Researcher: The target is a DUF4178 domain-containing protein from an unclassified Exiguobacterium, possibly just one domain of it, and the binder is a 73-residue minibinder.

Target: MLTYRPSAGPCLEPQPLLNATLKLIPRDGYVTEMTIRFFEDGTVSRTTAFRHAESRDPWTLPKTKHERFDSEEGMILYQRLLSLNTPTWKKYYRHYDQIMDGTEWNLTIENQQGGRCEYGGDMIFPPEWNETRTLFGLEPLPSNYEYILSD

Starting binder: MLTKREFSEAVYEAVTASRSSAELHRSFRALVARISPSDAQEFLDHFAKQLKDELGVTDADIARMNAIIRAAA

Co-folded model of the target and the binder:
């Protein structure tokens, strides 16, 4: 039986059906929305949706990639989420004097008990950004890539 | 009554959040009760392939969803 030890934040309390959603919001295109769902049986799903911000279609079913992970892989994904240390993150990462043209991001973690934590930024990222990217199925940024990280 | 947009958003959530076919079918039945049967059928006719190709819904699931719509008509 998978046993979860309590963590520091209310959104990470040891409850089934923990969800984590990362949104990447470029100024000129489709929003990428990635959701990881942790189920009580230990399995996990990860869904990537590509939403057009201005669609007028009466039906809304985004183009989607949907992955399922067994309980062994799910436990690894869960431990990686915990290792991000999100309770230590700032709520919002930005340079207040330089934000004009960039990608906004938003990370929401919530559980079925009503616990919810929200983090975001604009072209400025927490130190754990590459770990966050790969958790949600994105490639890490190159090690010699110039990007803005914050403490 | 749900709008088409609300129905499609809810079906997307039901499909992505369900662990099993039984959960999906139960959720879908609840949603079909809140929209016209013709709109529910239009949705399924239009998106059955996408649900199967992108979201892991099976042929058996589609057949059951069609039966749920017919029972609501």
């Amino acid at each position: 039986m998978l046993t979860y030890r309590p963590s520091a934040g209310p959104c990470l309390e040891p409850q089934p059906l923990l969800n984590a959603t990362l949104k990447l919001i470029p100024r000129d295109g489709y929003v990428t929305e990635m959701t990881i769902r942790f189920f009580e049986d230990g399995t996990v799903s990860r869904t990537t949706a590509f939403r057009h911000a201005e669609s007028r279609d009466p039906w809304t079913l985004p183009k989607t990639k949907h992955e399922r992970f067994d309980s062994e892989e799910g436990m690894i994904l869960y431990q990686r989420l915990l290792s991000l240390n999100t309770p230590t993150w700032k709520k919002y990462y930005r340079h207040y004097d330089q934000i004009m043209d960039g990608t906004e991001w938003n990370l929401t973690i919530e559980n079925q008990q009503g616990g919810r934590c929200e983090y975001g930024g604009d072209m400025i990222f927490p130190p754990e950004w590459n770990e966050t990217r790969t958790l949600f199925g994105l490639e890490p940024l190159p090690s010699n890539y110039e990007y803005i990280l914050s403490d | 009554m749900l709008t088409k947009r609300e129905f499609s958003e809810a079906v997307y959530e039901a499909v992505t959040a369900s662990r099993s076919s039984a959960e999906l079918h139960r959720s879908f039945r609840a949603l079909v009760a809140r929209i016209s049967p013709s709109d529910a059928q239009e949705f399924l006719d239009h998106f059955a392939k996408q649900l199967k190709d992108e979201l892991g819904v099976t042929d058996a699931d589609i057949a059951r969803m069609n039966a749920i719509i017919r029972a609501a008509a």

Where do they meet?

Modeller: On target strands carrying R37, F39, T64, H66 and R68, and on neighbouring loops, one with P58, W59 and L61. The binder uses its first and third helices and a loop. All structures here are computed, and every effect on binding is a judgement from a predicted interface, not a measurement.

Researcher: What happens to binding if we go with R5A, F47W and L55N in the binder?

Modeller: It is predicted to get much weaker. Binder R5 hydrogen-bonds to the target backbone at D57 and P58, F47 rests against target W59 and L61, and L55 against target T64 and H66. The variant has no reliable placement, so I can't separate the three swaps. The starting design remains our reference, the best so far.

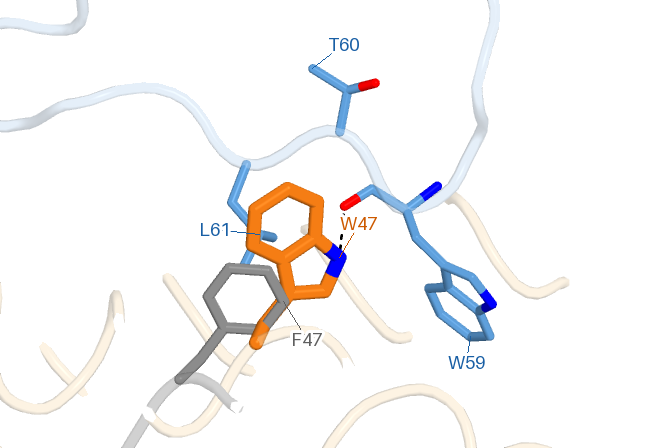
Binder F47W near target W59, T60 and L61, with the old side chain gray, the new one orange and target residues blue. Only one of the repeated predictions is pictured each time, with dashes for its possible hydrogen bonds; some don't hold up in repeat predictions, and the text doesn't count them.

Researcher: Do E42W and F47I make the binder stickier?

Modeller: No, far less sticky in the prediction, with no trustworthy pose. Both positions touch target W59, and binder E42 also hydrogen-bonds to it. Tryptophan cannot accept that bond as a carboxylate does, which may contribute.

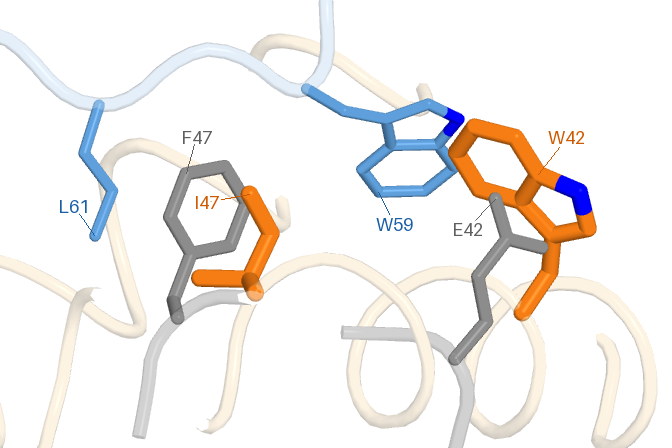
Binder F47I and E42W near target W59 and L61.

Researcher: How would you classify the effect of F7I with E42R?

Modeller: Predicted binding is sharply decreased. Binder F7 and E42 both lie against target W59, and without them the binder finds no settled position. Losing an aromatic neighbour and reversing a charge could each disturb the fit around that ring.

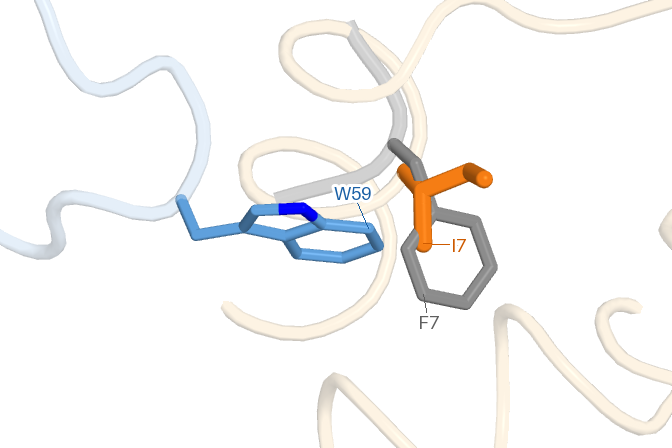
Binder F7I near target W59.

Researcher: What's your estimate for R19Y with F47L?

Modeller: They likely improve binding, and this becomes the reference. Binder Y19 gives up arginine's salt bridges to target E40 and D41 but lies against F39 and D41. Binder L47 keeps its contacts with target W59 and L61. Hydrogen bonds shift too: binder S8 switches from the backbone of target T60 to that of P58, Y12 gains a bond to target T64 and T16 one to target R37, while R5 loses some contact. The binder may be seated better, though neither swap can take sole credit.

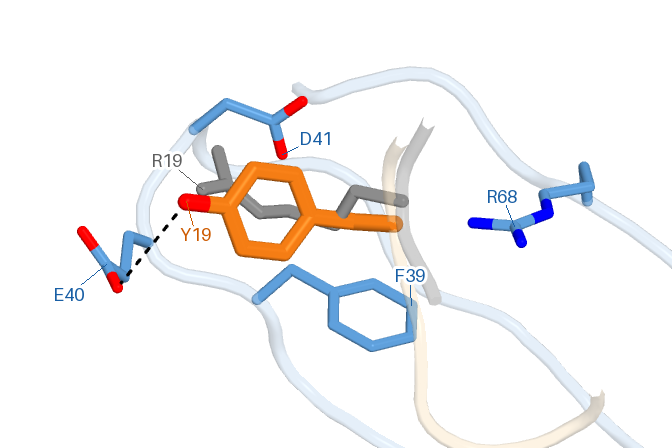
Binder R19Y near target F39, E40, D41 and R68.

Researcher: What happens with Y19D and F43K?

Modeller: Modelled binding gets much weaker, and no dependable pose emerges. Binder Y19 covers target F39, and binder F43 touches target W59. Both rings become charged side chains, and the aspartate may also be repelled by target E40 and D41.

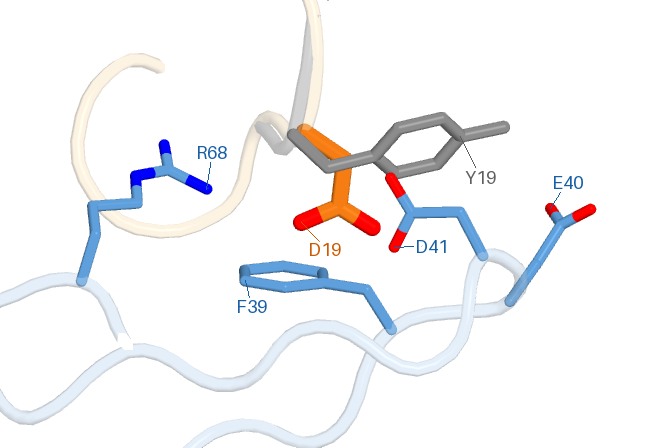
Binder Y19D, laid onto the earlier design's pose, near target F39, E40, D41 and R68.

Researcher: Do A17S and Y19R make it stickier?

Modeller: Yes, it is predicted to be stickier, and both carry forward. Binder A17 only grazes target R37 and F39, whereas serine settles against R37. The restored R19 lies on target F39 without its original salt bridges. Those bridges therefore look dispensable, and either a ring or a long side chain seems able to cover F39.

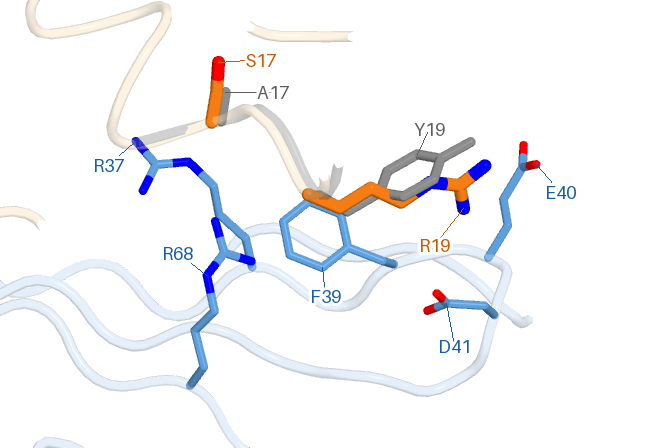
Binder Y19R and A17S near target R37, F39, E40, D41 and R68.

Researcher: Classify A10G, Y12W and H46R together.

Modeller: A large decrease in predicted binding, so the reference stands. Binder W12 keeps tyrosine's contacts with target L61 and P62 and its hydrogen bond to T64, but no longer packs against T64. Binder R46 stays on target W59 and adds a salt bridge to D57. Binder position 10 has no steady target contact either way. The contacts hardly explain such a drop, though glycine could loosen the first helix.

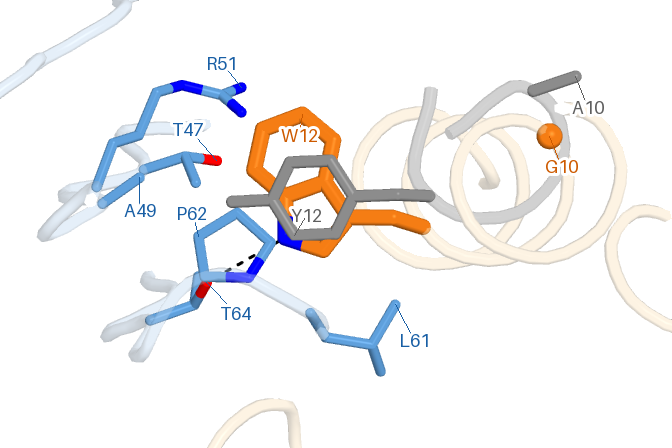
Binder Y12W and A10G, with target T47, A49, R51, L61, P62 and T64.

Researcher: Would S18R and E54N improve, impair or maintain binding?

Modeller: They likely impair it badly. Binder position 18 keeps its backbone hydrogen bond to target R68. Binder E54 lies along target K63 and bonds to the T64 backbone, while the shorter asparagine merely brushes T64 and H66. Binder Q50 also loses its bonds to the target backbone, and F7 leaves target W59. Lost reach at 54 is a plausible cause, but so is a new positive charge near target R68.

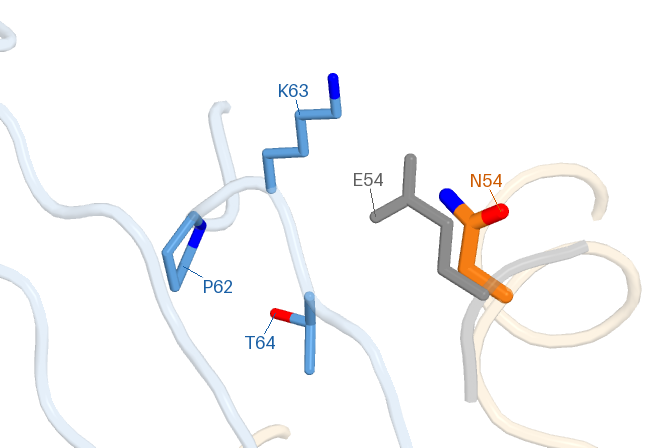
Binder E54N near target P62, K63 and T64.

Researcher: What happens if we go with A10G and S20N?

Modeller: Binding is expected to get weaker. Neither position touches the target steadily, before or after. Even so, binder Y12 loses its contact with target L61 and its bond to T64, and binder S8 slips off target W59. New backbone bonds to target H66 and R68 apparently don't compensate. The effect looks indirect, perhaps through a more flexible helix.

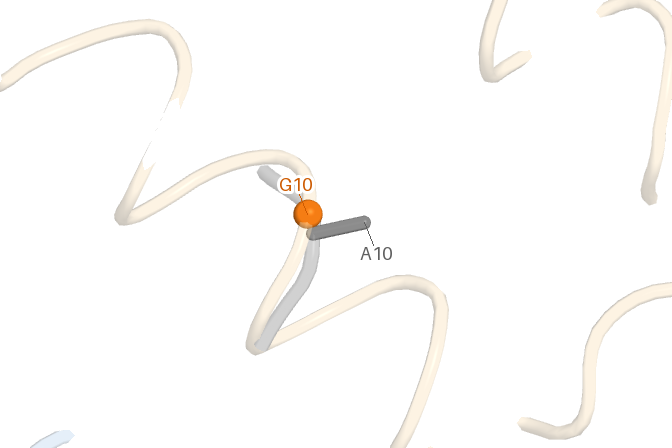
Binder A10G, with no target residue close enough to draw.

Researcher: Is it stickier with F7R and E42N?

Modeller: No, much less sticky by prediction, and without a credible pose. As in the third round, two neighbours of target W59 go at once. Different replacements give the same result, suggesting that binder F7, E42 or both are hard to replace.

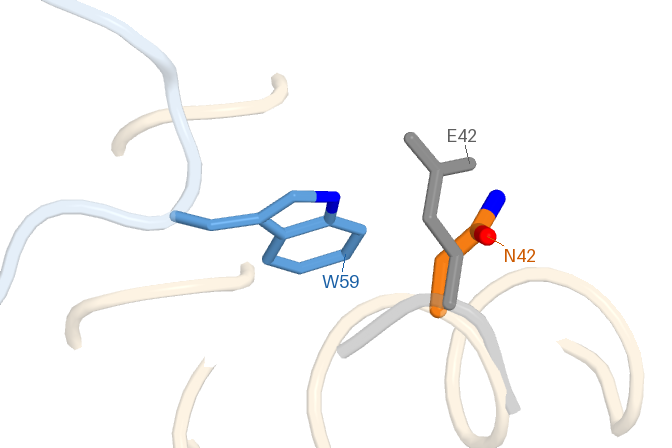
Binder E42N, laid onto the earlier design's pose, near target W59.

Researcher: How do you classify R5L, S18R and E54L?

Modeller: Computed binding is greatly decreased, and the placement is uncertain. Binder R5 makes only glancing contact in the reference, and S18 bonds through its backbone. Leucine at 54 cannot make a side-chain hydrogen bond to target T64, but S18R again accompanies the swap, so the blame stays unresolved.

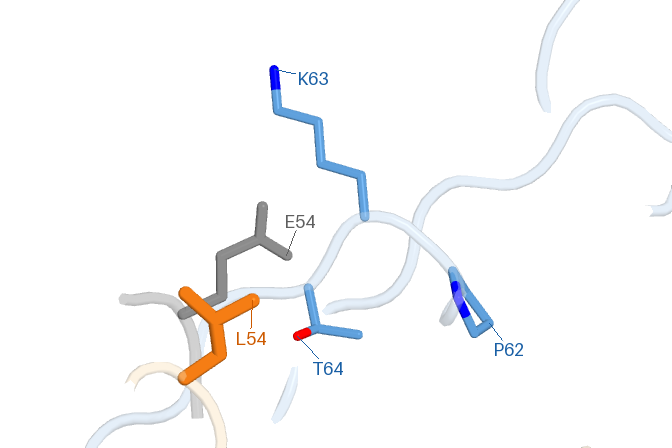
Binder E54L near target P62, K63 and T64.

Researcher: Estimate the effect of Y12N, R19Y and F43W.

Modeller: They likely impair binding severely, leaving no convincing pose. Tyrosine at 19 featured in an earlier gain, so I suspect the other two. Asparagine may be too small to span target L61, P62 and T64 as binder Y12 does, and tryptophan at 43 could crowd target W59.

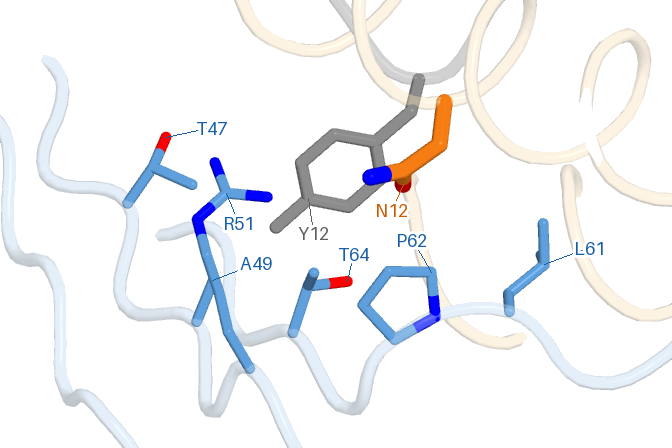
Binder Y12N near target T47, A49, R51, L61, P62 and T64.

Researcher: What do R5S, Y12L and F43Y do to binding?

Modeller: It gets far weaker in the prediction, with no firm placement. Besides trimming the lightly engaged R5, they remove the ring and hydrogen bond of binder Y12 and add a hydroxyl near target W59. Positions 12 and 43 change together again, so either could be responsible.

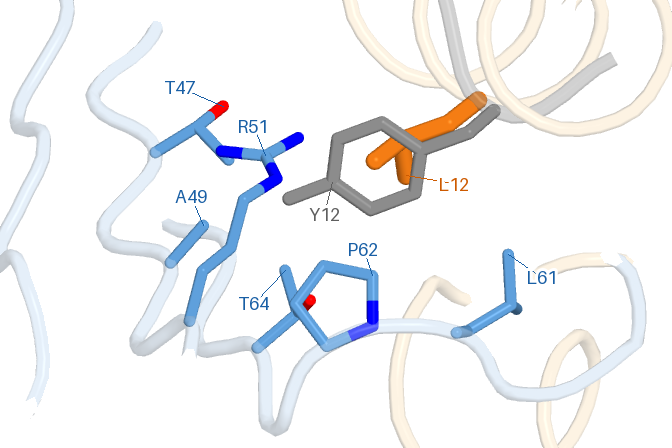
Binder Y12L near target T47, A49, R51, L61, P62 and T64.

Researcher: Do Y12W, V15I and H46R make it stickier?

Modeller: Yes, stickier as modelled, and all three join the reference. Binder W12 keeps tyrosine's contacts and extends to target T47 and A49. Binder R46 adds a salt bridge to target D57 while staying on W59, and I15, like valine, only skims target H66 and R68. Binder D39 now touches target W59, and binder E54 gains a backbone bond to target H66, though Q50 loses its bond to target L61.

The seventh round had the same W12 and R46, with A10G instead of V15I. That fits glycine being harmful, as does the ninth, although isoleucine may also help.

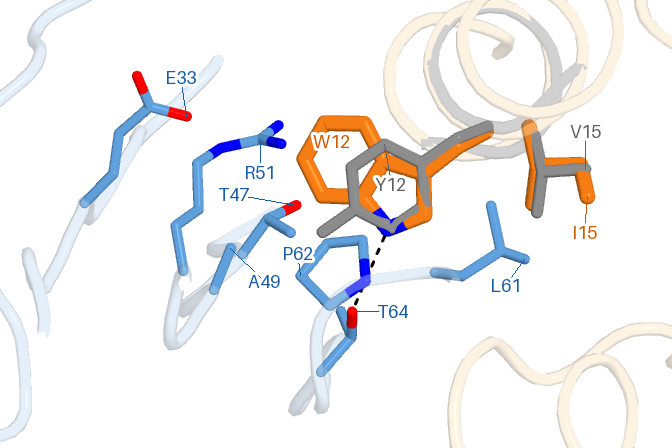
Binder Y12W and V15I, with target E33, T47, A49, R51, L61, P62 and T64.

Researcher: Classify I15E with R19H.

Modeller: Predicted binding is strongly decreased, and the pose is unreliable. Binder I15 has little target contact, so a charge there may upset the binder's own packing. Histidine might also cover target F39 less well than arginine or tyrosine.

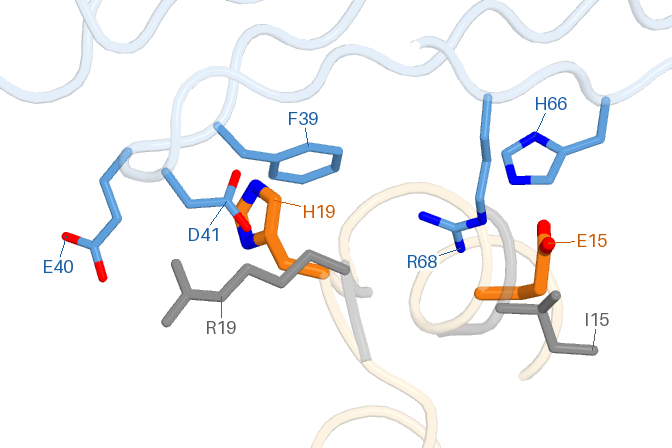
Binder R19H and I15E, laid onto the earlier design's pose, near target F39, E40, D41, H66 and R68.

Researcher: And your estimate for K4R, T16E and E54D?

Modeller: They likely impair binding greatly, with no clear placement. Binder K4 rests on target P58 and W59, T16 fits against target T47 and H66, and E54 reaches the target's T64 backbone. Glutamate could be too long at 16 and aspartate too short at 54, but neither is tested alone.

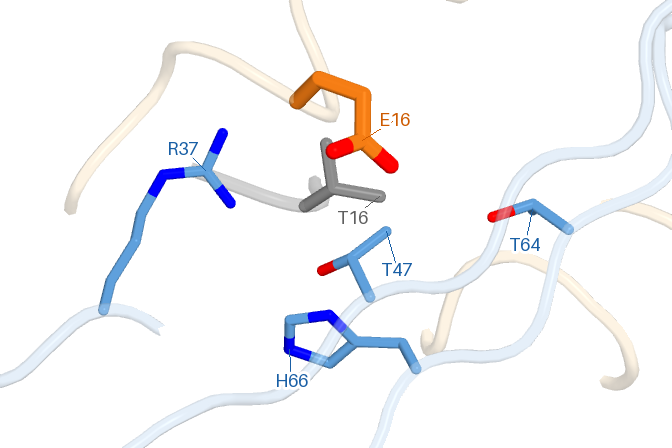
Binder T16E near target R37, T47, T64 and H66.

Researcher: Which design comes out best overall?

Modeller: The one from round fourteen, carrying Y12W, V15I, A17S, H46R and F47L. Its interface is confidently modelled, and it is predicted to bind far better than the start.

Final binder: MLTKREFSEAVWEAITSSRSSAELHRSFRALVARISPSDAQEFLDRLAKQLKDELGVTDADIARMNAIIRAAA

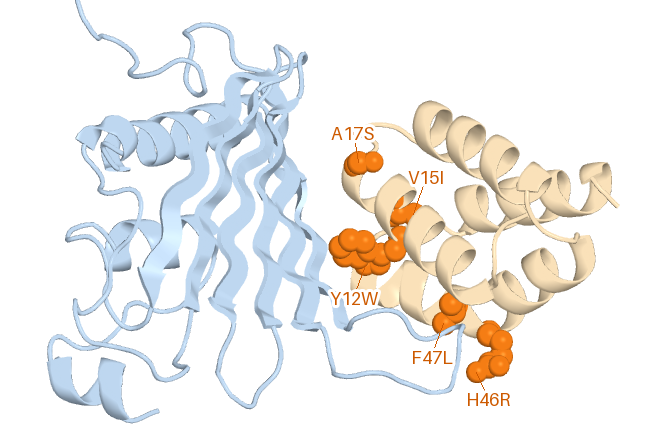
The whole final complex, with the target pale blue, the binder pale orange and side chains that differ from the start as orange spheres.

Researcher: So what does this target want from a binder?

Modeller: The predictions favor surrounding target W59 with binder F7, F43 and L47 for packing, E42 for a hydrogen bond, and R46, which also pairs with target D57. They favor a large aromatic at binder position 12 that can bond to target T64, and glutamate at 54 to reach that residue's backbone. The best design also has small polar residues at 16 and 17 near target R37, arginine at 19 over target F39, and a hydrophobic residue at 15.

They argue against glycine at binder position 10, smaller side chains at 12, arginine at 18, and replacing F7, E42, F43 or E54. Every swap comes with others, so these preferences are inferred from combinations.